The target, the C-type lectin domain of human thrombomodulin: VEHDCFALYPGPATFLNASQICDGLRGHLMTVRSSVAADVISLLLNGDGGVGRRRLWIGLQLPPGCGDPKRLGPLRGFQWVTGDNNTSYSRWARLDLNGAPLCGPLCVAVSAAEATVPSEPIWEEQQCEVKADGFLCEF

The starting antibody Fv: VH: QVQLVQSGAEVKKPGASVKVSCKAFGYTFTNHYIHWVRQAPGQGLEWVGWINPNSGDTNYAQKFQGRVTMTRDTSISTAYMELSRLRSDDTAVYYCARDSEYDNLFDIWGQGTMVTVSS VL: DIQMTQSPSSVSASVGDRVTIACRASESILKLLNWYQQRPGKAPQLLIYAADKLESGVPSRFSGSGSGTDFTLTINSLQPEDFATYYCQQHFLFLITFGGGTKLEIK

Modelled complex:
């Protein structure tokens, strides 16, 4: 299912493969800078006809090294693949990381919450080498 | 020992259905997609589709859309492919293959199941 | 659908020869291409992934190259066990297609 500037691609993707494919299609992994972008994800997830909860890569990654989540802004030290990190929107599944170090490299996948349609997708940190159930490209 | 073991050969009449099983051993079944690939006698390899054993999600080659159903039973680590409205040109060896851990390649293949469709 | 055209369909060669097999995609697949070897009566086995990376345990006489639409598999100094059928396989967007195969026969 595709919305104007966005597309969902199902399949067993690592973050790197997903990023390379989006780049090859002349786009990039999706940046979720506002609730408007999050609403597009919800529409794509609901329109795809898949079963079960799916985890989809977005273009948010943490470089190697450890950060302190308490002193980091809404992105917790993660960076959008576009490099434009001046955003205030986030939807982290784990609401409180106080005292727990967050060490890269890590990547971010989204999934629908258990709420009814529409719901804001939640962001979960994942090892970048694991396969998600697909990915989201932005054009 | 990591392996995929398939059900035995089948002989079917045109119009019937066939269901081939693929049982996984030696690894966590839900961690790897399963693909189905067929090969008609003397012919090349043809992809049928994949199933995500964790979610049950599937994706089929356009040629098989509407005639194939892929399922799994996670309690016995077994994937299934059912092909309906069989025709003589569905005669082939049907393989299941495991998608690898961190690349998109088929690292483990089943032994194949011969399906013969004849009147 | 991305179509894969593989050539030649067969080749006859002797032990010690160098053989090159070509695979062309109908549209760019980046480097998302694998090569498999299939011996008679057996399931295929992976040789090359990501266009040019050897699978563990594959002899160094096998090599792959290419990106975009044009890919090659090269076998240097053929051995008796190399007489088999070879398939390219693309996985762009996880929608799989195979080339038609190249049968490598002993001369």
């Amino acid at each position: 299912v595709e919305h104007d500037c966005f597309a969902l691609y199902p399949g067993p993707a690592t973050f790197l493969n997903a990023s390379q494919i989006c780049d090859g299609l002349r786009g990039h992994l999706m940046t979720v800078r506002s609730s408007v972008a999050a609403d597009v994800i919800s529409l794509l997830l609901n329109g795809d006809g898949g079963v079960g909860r799916r985890r989809l890569w977005i273009g948010l990654q943490l470089p190697p090294g450890c950060g302190d989540p308490k002193r980091l802004g809404p992105l917790r030290g993660f960076q959008w693949v576009t490099g434009d990190n001046n955003t205030s929107y986030s939807r982290w599944a784990r609401l409180d990381l106080n005292g727990a170090p967050l060490c890269g490299p890590l990547c971010v996948a989204v999934s629908a919450a258990e709420a009814t349609v529409p719901s804001e997708p939640i962001w979960e940190e994942q090892q970048c080498e694991v396969k998600a159930d697909g990915f989201l490209c932005e054009f | 020992q990591v392996q995929l073991v398939q059900s035995g050969a089948e002989v079917k009449k045109p119009g019937a259905s066939v269901k081939v099983s693929c049982k996984a051993f030696g690894y966590t079944f839900t961690n790897h997609y399963i693909h189905w690939v067929r090969q008609a006698p003397g012919q090349g390899l043809e992809w049928v589709g994949w199933i995500n054993p964790n979610s049950g999600d599937t994706n089929y080659a356009q040629k098989f859309q509407g005639r194939v159903t892929m399922t799994r039973d996670t309690s016995i680590s077994t994937a299934y492919m059912e092909l309906s409205r069989l025709r003589s040109d569905d005669t082939a060896v049907y393989y299941c293959a495991r998608d690898s851990e961190y690349d998109n390649l088929f690292d483990i293949w089943g032994q194949g199941t011969m399906v013969t469709v004849s009147s | 659908d991305i179509q894969m055209t593989q050539s030649p369909s067969s080749v006859s060669a002797s032990v010690g020869d160098r053989v090159t097999i070509a695979c062309r995609a109908s549209e760019s697949i980046l480097k998302l291409l694998n090569w498999y070897q299939q011996r008679p009566g057996k399931a295929p086995q992976l040789l090359i992934y990501a266009a040019d990376k050897l699978e563990s345990g594959v002899p160094s006489r096998f090599s792959g190259s290419g990106s975009g639409t044009d890919f090659t598999l090269t076998i240097n100094s053929l051995q008796p066990e190399d007489f088999a059928t070879y398939y390219c396989q693309q996985h762009f967007l996880f929608l799989i297609t195979f080339g038609g195969g190249t049968k490598l026969e002993i001369k």

The site centered on the target loop around Gly11 and Pro12, met by VH Tyr33, VH Trp50 and VL Phe94. Hydrophobic VL residues covered the helix bearing Ile21, Gly24 and Leu25, while VH Asp99 formed a salt bridge with Lys131 and VH Asn52 hydrogen-bonded to Asp133.

All structures and binding effects described here were computed, not measured. Antibody residues are marked VH or VL and numbered sequentially along each chain; unmarked residues belong to the target. The parent is the best design at each step.

## Variant 1

With phenylalanine in place of VH Tyr33 and leucine in place of VL Phe94, predicted binding was essentially unchanged. VH Phe33 kept Gly11 and Pro12 and added Asp133, whereas the smaller VL Leu94 lost Pro12 and Ala13. Gains and losses may have balanced, and the parent was retained.

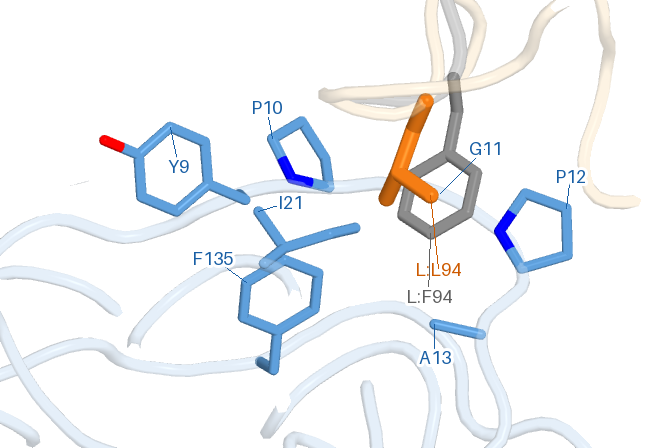
Leucine (orange) in place of VL Phe94 (gray), with target residues including Gly11, Pro12 and Phe135 in blue. These views use one predicted model apiece and draw its polar contacts as dashes; only those that persist from model to model count as bonds in the text.

## Variant 2

Phenylalanine in place of VH Tyr33, now with threonine in place of VH Tyr102, slightly improved predicted binding. The phenylalanine again reached Asp133, while VH position 102 still only grazed the target. Elsewhere, VH Asp57 gained a salt bridge to Arg54. Neither substitution was isolated, and both were carried forward.

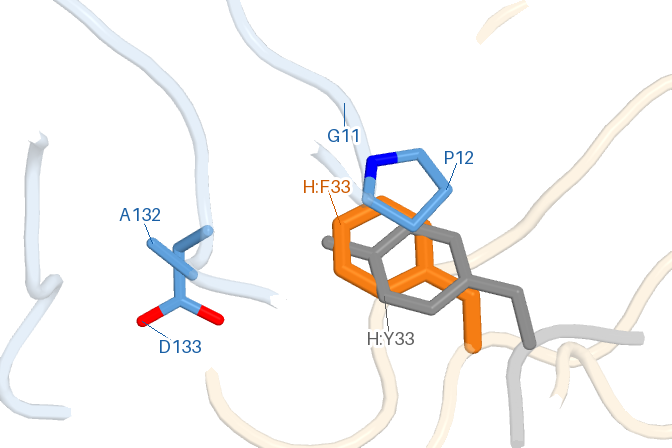
Phenylalanine in place of VH Tyr33, beside Gly11, Pro12 and Asp133.

## Variant 3

This variant put leucine in place of VH Phe33, valine in place of VH His35, isoleucine in place of VH Trp50 and tryptophan in place of VH Ser55. Predicted affinity was far lower, and the parent stayed. The complex could not be modelled reliably, leaving the new contacts unknown. Removing the aromatic rings that had covered Pro10 through Pro12 is one plausible cause.

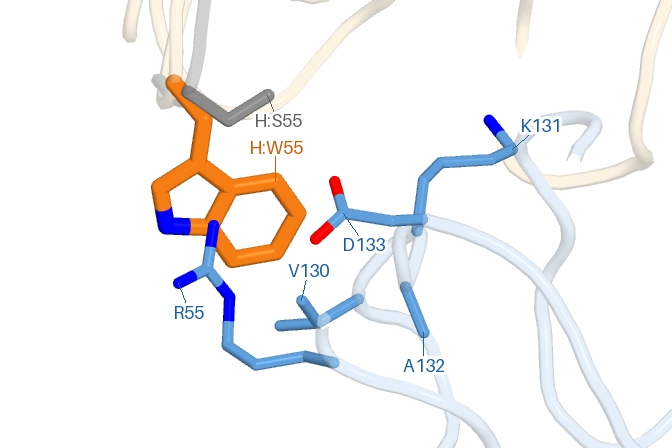
Tryptophan in place of VH Ser55, with Arg55, Lys131 and Asp133, and the parent overlaid on the new pose.

## Variant 4

Asparagine in place of VH Asp57 and isoleucine in place of VL Leu93 left predicted binding about the same. In a shifted pose, VH Asn57 traded the Arg54 salt bridge for hydrogen bonds to Asp133 and the Arg53 backbone. VL Ile93 kept Tyr9 and added Ile21 and Phe135, but the VH aromatics lost packing against Gly11. Neither substitution was kept.

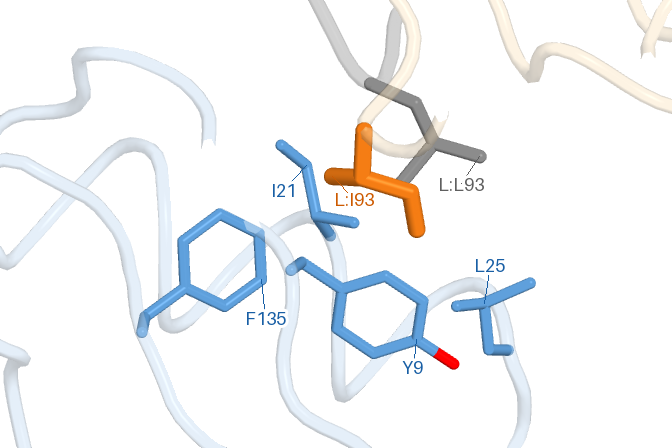
Isoleucine in place of VL Leu93, near Tyr9, Ile21 and Phe135.

## Variant 5

Pairing asparagine in place of VH Asp57 with alanine in place of VH Ser100 reduced predicted binding. The asparagine made the same trade as before, and the alanine preserved a backbone hydrogen bond to Lys131. As the pose moved, VH Phe33 exchanged Gly11 and Asp133 for Lys131, which may have contributed. The parent stood.

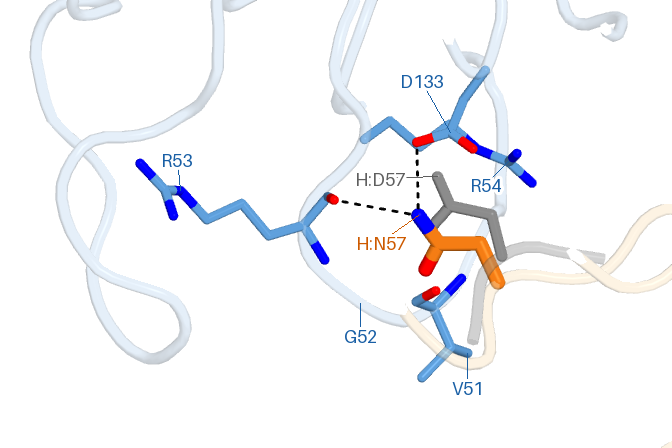
Asparagine in place of VH Asp57, with Arg53, Arg54 and Asp133, and the parent overlaid on the new pose.

## Variant 6

Here asparagines in place of VH Asp57 and VH Leu105 accompanied isoleucine in place of VL Leu93 and glycine in place of VL Phe94. Predicted affinity was slightly higher. VH Asn57 again bonded to Asp133 and the Arg53 backbone, and removed a negative charge near Asp48. VH Asn105 made no lasting contact, and both new VL residues merely brushed the target.

Losing the large VL ring cost packing but may have let the antibody resettle: VH Trp50 now lay against Pro12 and Asp133. All four substitutions entered the parent.

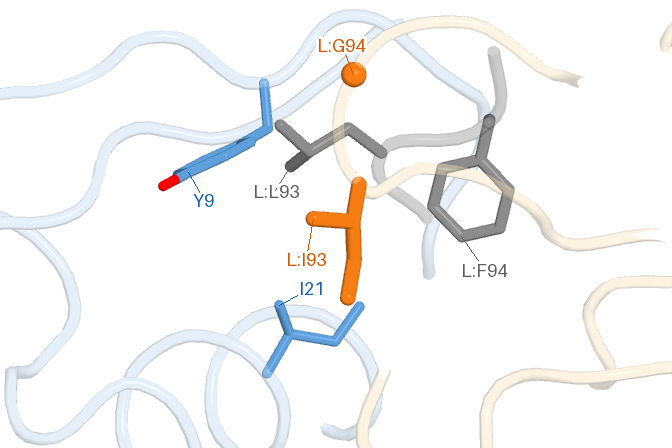
Glycine in place of VL Phe94 and isoleucine in place of VL Leu93, with Tyr9 and Ile21, and the parent overlaid on the new pose.

## Variant 7

Restoring aspartate in place of VH Asn57 and leucine in place of VL Ile93 lowered predicted affinity. The leucine rested on Tyr9, and the aspartate regained the Arg54 salt bridge but sat near Asp133. An amide can donate a hydrogen bond to that carboxylate, whereas another carboxylate repels it, which may explain part of the loss. Both reversions were dropped.

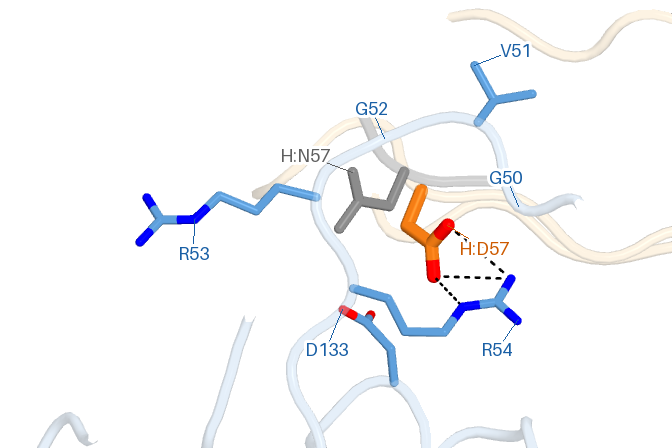
Aspartate in place of VH Asn57, near Arg53, Arg54 and Asp133.

## Variant 8

Phenylalanine in place of VL Leu32 improved predicted binding. The leucine had packed against Ile21; the ring spanned both Ile21 and Asn17, a helical turn apart, and VL Phe92 gained contact with Leu25. This lone substitution earned the credit, probably through broader coverage of the helix, and was carried forward.

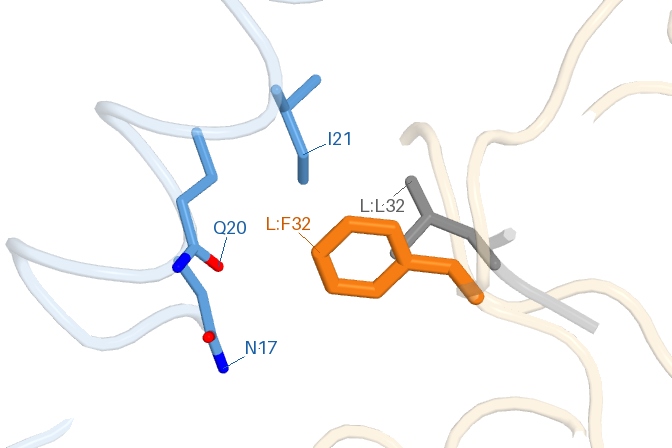
Phenylalanine in place of VL Leu32, beside Asn17, Gln20 and Ile21.

## Variant 9

Tyrosine in place of VH Phe33, aspartate in place of VH Asn57, asparagine in place of VH Asp103 and valine in place of VL Ile96 together reduced predicted binding. The tyrosine gained hydrogen bonds to Ala132 and Asp133 but lost packing against Lys131 and Asp133. VH Asp57 swapped its predecessor's hydrogen bonds for the Arg54 salt bridge, VH Asn103 lost the backbone bond to Lys131, and VL position 96 still lacked a stable contact. The new polar interactions apparently did not repay the losses, and the parent remained.

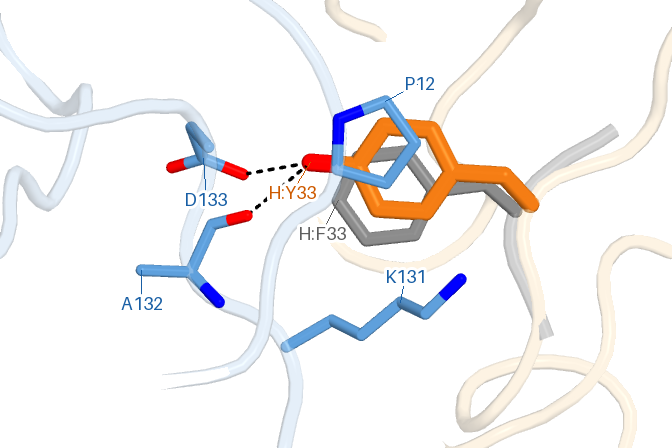
Tyrosine in place of VH Phe33, with Pro12, Lys131, Ala132 and Asp133.

## Variant 10

With aspartate in place of VH Asn57 and alanine in place of VH Ser100, predicted affinity was about unchanged. The aspartate again paired with Arg54 close to Asp133, and the alanine kept the backbone bond to Lys131. Added packing by VH Trp50 on Pro10 and VH Asp99 on Pro12 may have offset any repulsion. Aspartate was thus tolerated in this combination, though the parent was retained.

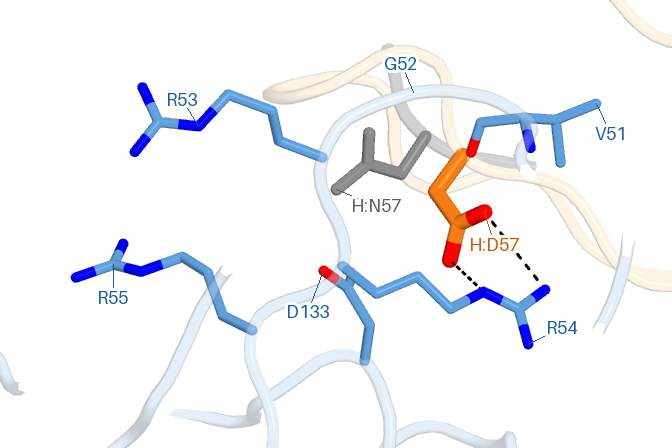
Aspartate in place of VH Asn57, with Arg54, Arg55 and Asp133.

## Variant 11

This variant combined tyrosine in place of VH Phe33, asparagine in place of VH Trp50, leucine in place of VH Asn104 and tyrosine in place of VL Phe92. Predicted binding was greatly reduced. Where tryptophan had covered Gly11, Pro12 and Asp133, the small asparagine scarcely reached Pro12. VH Tyr33 lost Lys131 and VL Tyr92 lost Leu25, although VH Leu104 gained packing on Pro12. Diminished aromatic contact was a likely cause, and nothing was kept.

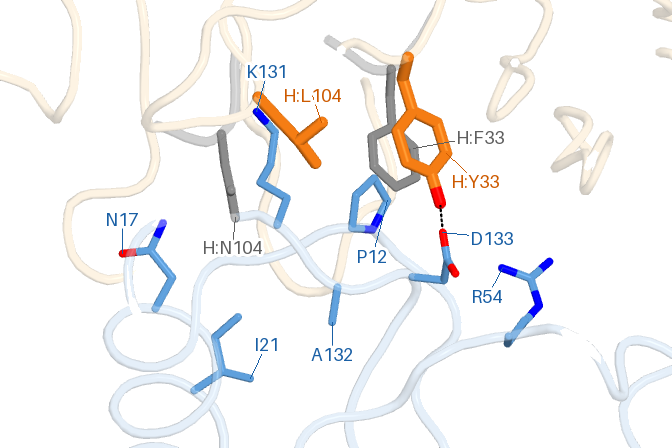
Tyrosine in place of VH Phe33 and leucine in place of VH Asn104, near Pro12, Lys131 and Asp133.

## Variant 12

Proline in place of VH Asp103 and asparagine in place of VL Leu30 gave much lower predicted affinity. Proline packed against Pro12 through Thr14, Asn17 and Lys131, but the backbone hydrogen bond to Lys131 disappeared, perhaps because its ring constrained the loop. The polar VL Asn30 also gave up leucine's packing on Gly24. Either loss could have mattered, and the parent stayed.

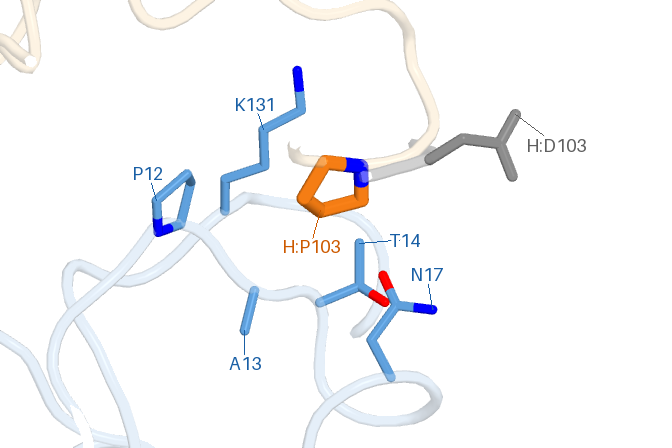
Proline in place of VH Asp103, beside Pro12, Thr14, Asn17 and Lys131.

## Variant 13

Aspartates in place of VH Asn54 and VL Leu95 improved predicted binding. Their direct contacts explained little: VH Asp54 came into only marginal contact with Arg55, and VL Asp95 lost a faint contact with Pro10. Nearby, VH Asn57 switched its hydrogen bond from Asp133 to Arg54, and VH Trp50 regained Pro10. Negative charge may suit the arginine-rich stretch from Arg53 to Arg55. Both substitutions were adopted.

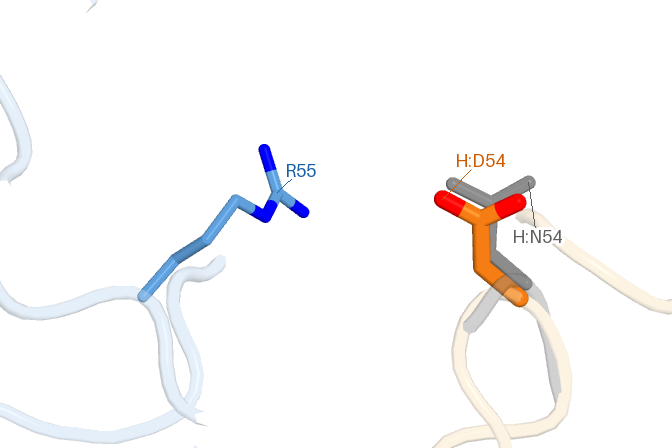
Aspartate in place of VH Asn54, near Arg55.

## Variant 14

With glycine in place of VH Asn57, proline in place of VH Glu101, aspartate in place of VL His91 and leucine in place of VL Ile93, predicted affinity was lower. Glycine, lacking a side chain, lost Arg54 and Asp133, and VL Leu93 kept Tyr9 but lost Leu25. The other two positions remained peripheral. These losses apparently outweighed gains that included a salt bridge from VH Asp54 to Arg55, and the variant was set aside.

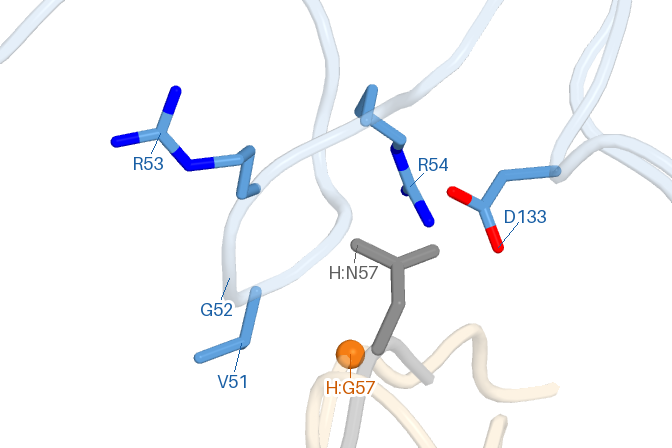
Glycine in place of VH Asn57, with Val51, Gly52, Arg54 and Asp133.

## Variant 15

Glutamine in place of VH Glu101 and aspartate in place of VH Asn104 left predicted binding essentially unchanged. VH position 101 stayed at the fringe, while VH Asp104 turned glancing contacts into a hydrogen bond with Asn17 and a salt bridge with Lys131. The cost of stripping water from a charge may have cancelled that gain. The parent was retained.

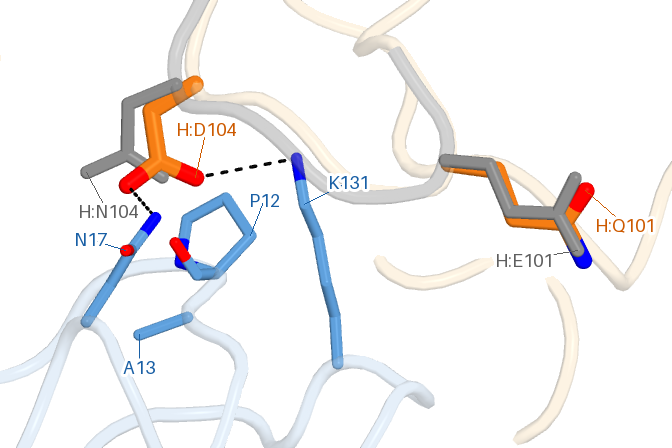
Aspartate in place of VH Asn104 and glutamine in place of VH Glu101, near Pro12, Asn17 and Lys131.

## The resulting design

Variant 13 was the best overall, with a confidently modelled interface and far higher predicted affinity than the starting antibody.

Its sequence: VH: QVQLVQSGAEVKKPGASVKVSCKAFGYTFTNHFIHWVRQAPGQGLEWVGWINPDSGNTNYAQKFQGRVTMTRDTSISTAYMELSRLRSDDTAVYYCARDSETDNNFDIWGQGTMVTVSS VL: DIQMTQSPSSVSASVGDRVTIACRASESILKFLNWYQQRPGKAPQLLIYAADKLESGVPSRFSGSGSGTDFTLTINSLQPEDFATYYCQQHFIGDITFGGGTKLEIK

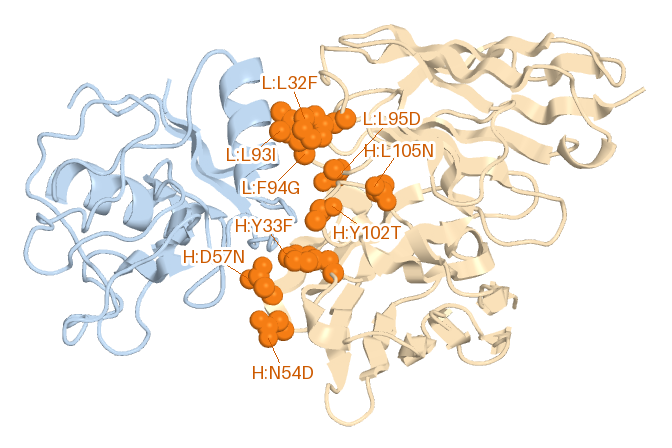
The final complex, with the target in pale blue, the antibody in pale orange and side chains that differ from the start as orange spheres.

The predictions favored aromatic packing over the Pro12 loop, from VH Phe33 and VH Trp50, and hydrophobic cover along the helix, from VL Leu30, VL Phe32, VL Phe92 and VL Ile93. Only VL Phe32 was tested alone. Bulk was not needed everywhere, since glycine served at VL position 94.

Around this core, they favored polar partners: VH Asp99 and the backbones of VH Ser100 and VH Asp103 for Lys131, and VH Asn52 for Asp133. A neutral amide at VH position 57 appeared to suit the space between Arg54 and Asp133, though its advantage depended on the accompanying substitutions. An acid at VH position 54, near Arg55, may also have helped.

The changes to avoid, each implicated only in combination, were replacing VH Trp50 with a smaller residue, putting proline at VH position 103, making VL position 30 polar and removing the side chain at VH position 57. An extra salt bridge or hydrogen bond did not reliably raise predicted affinity.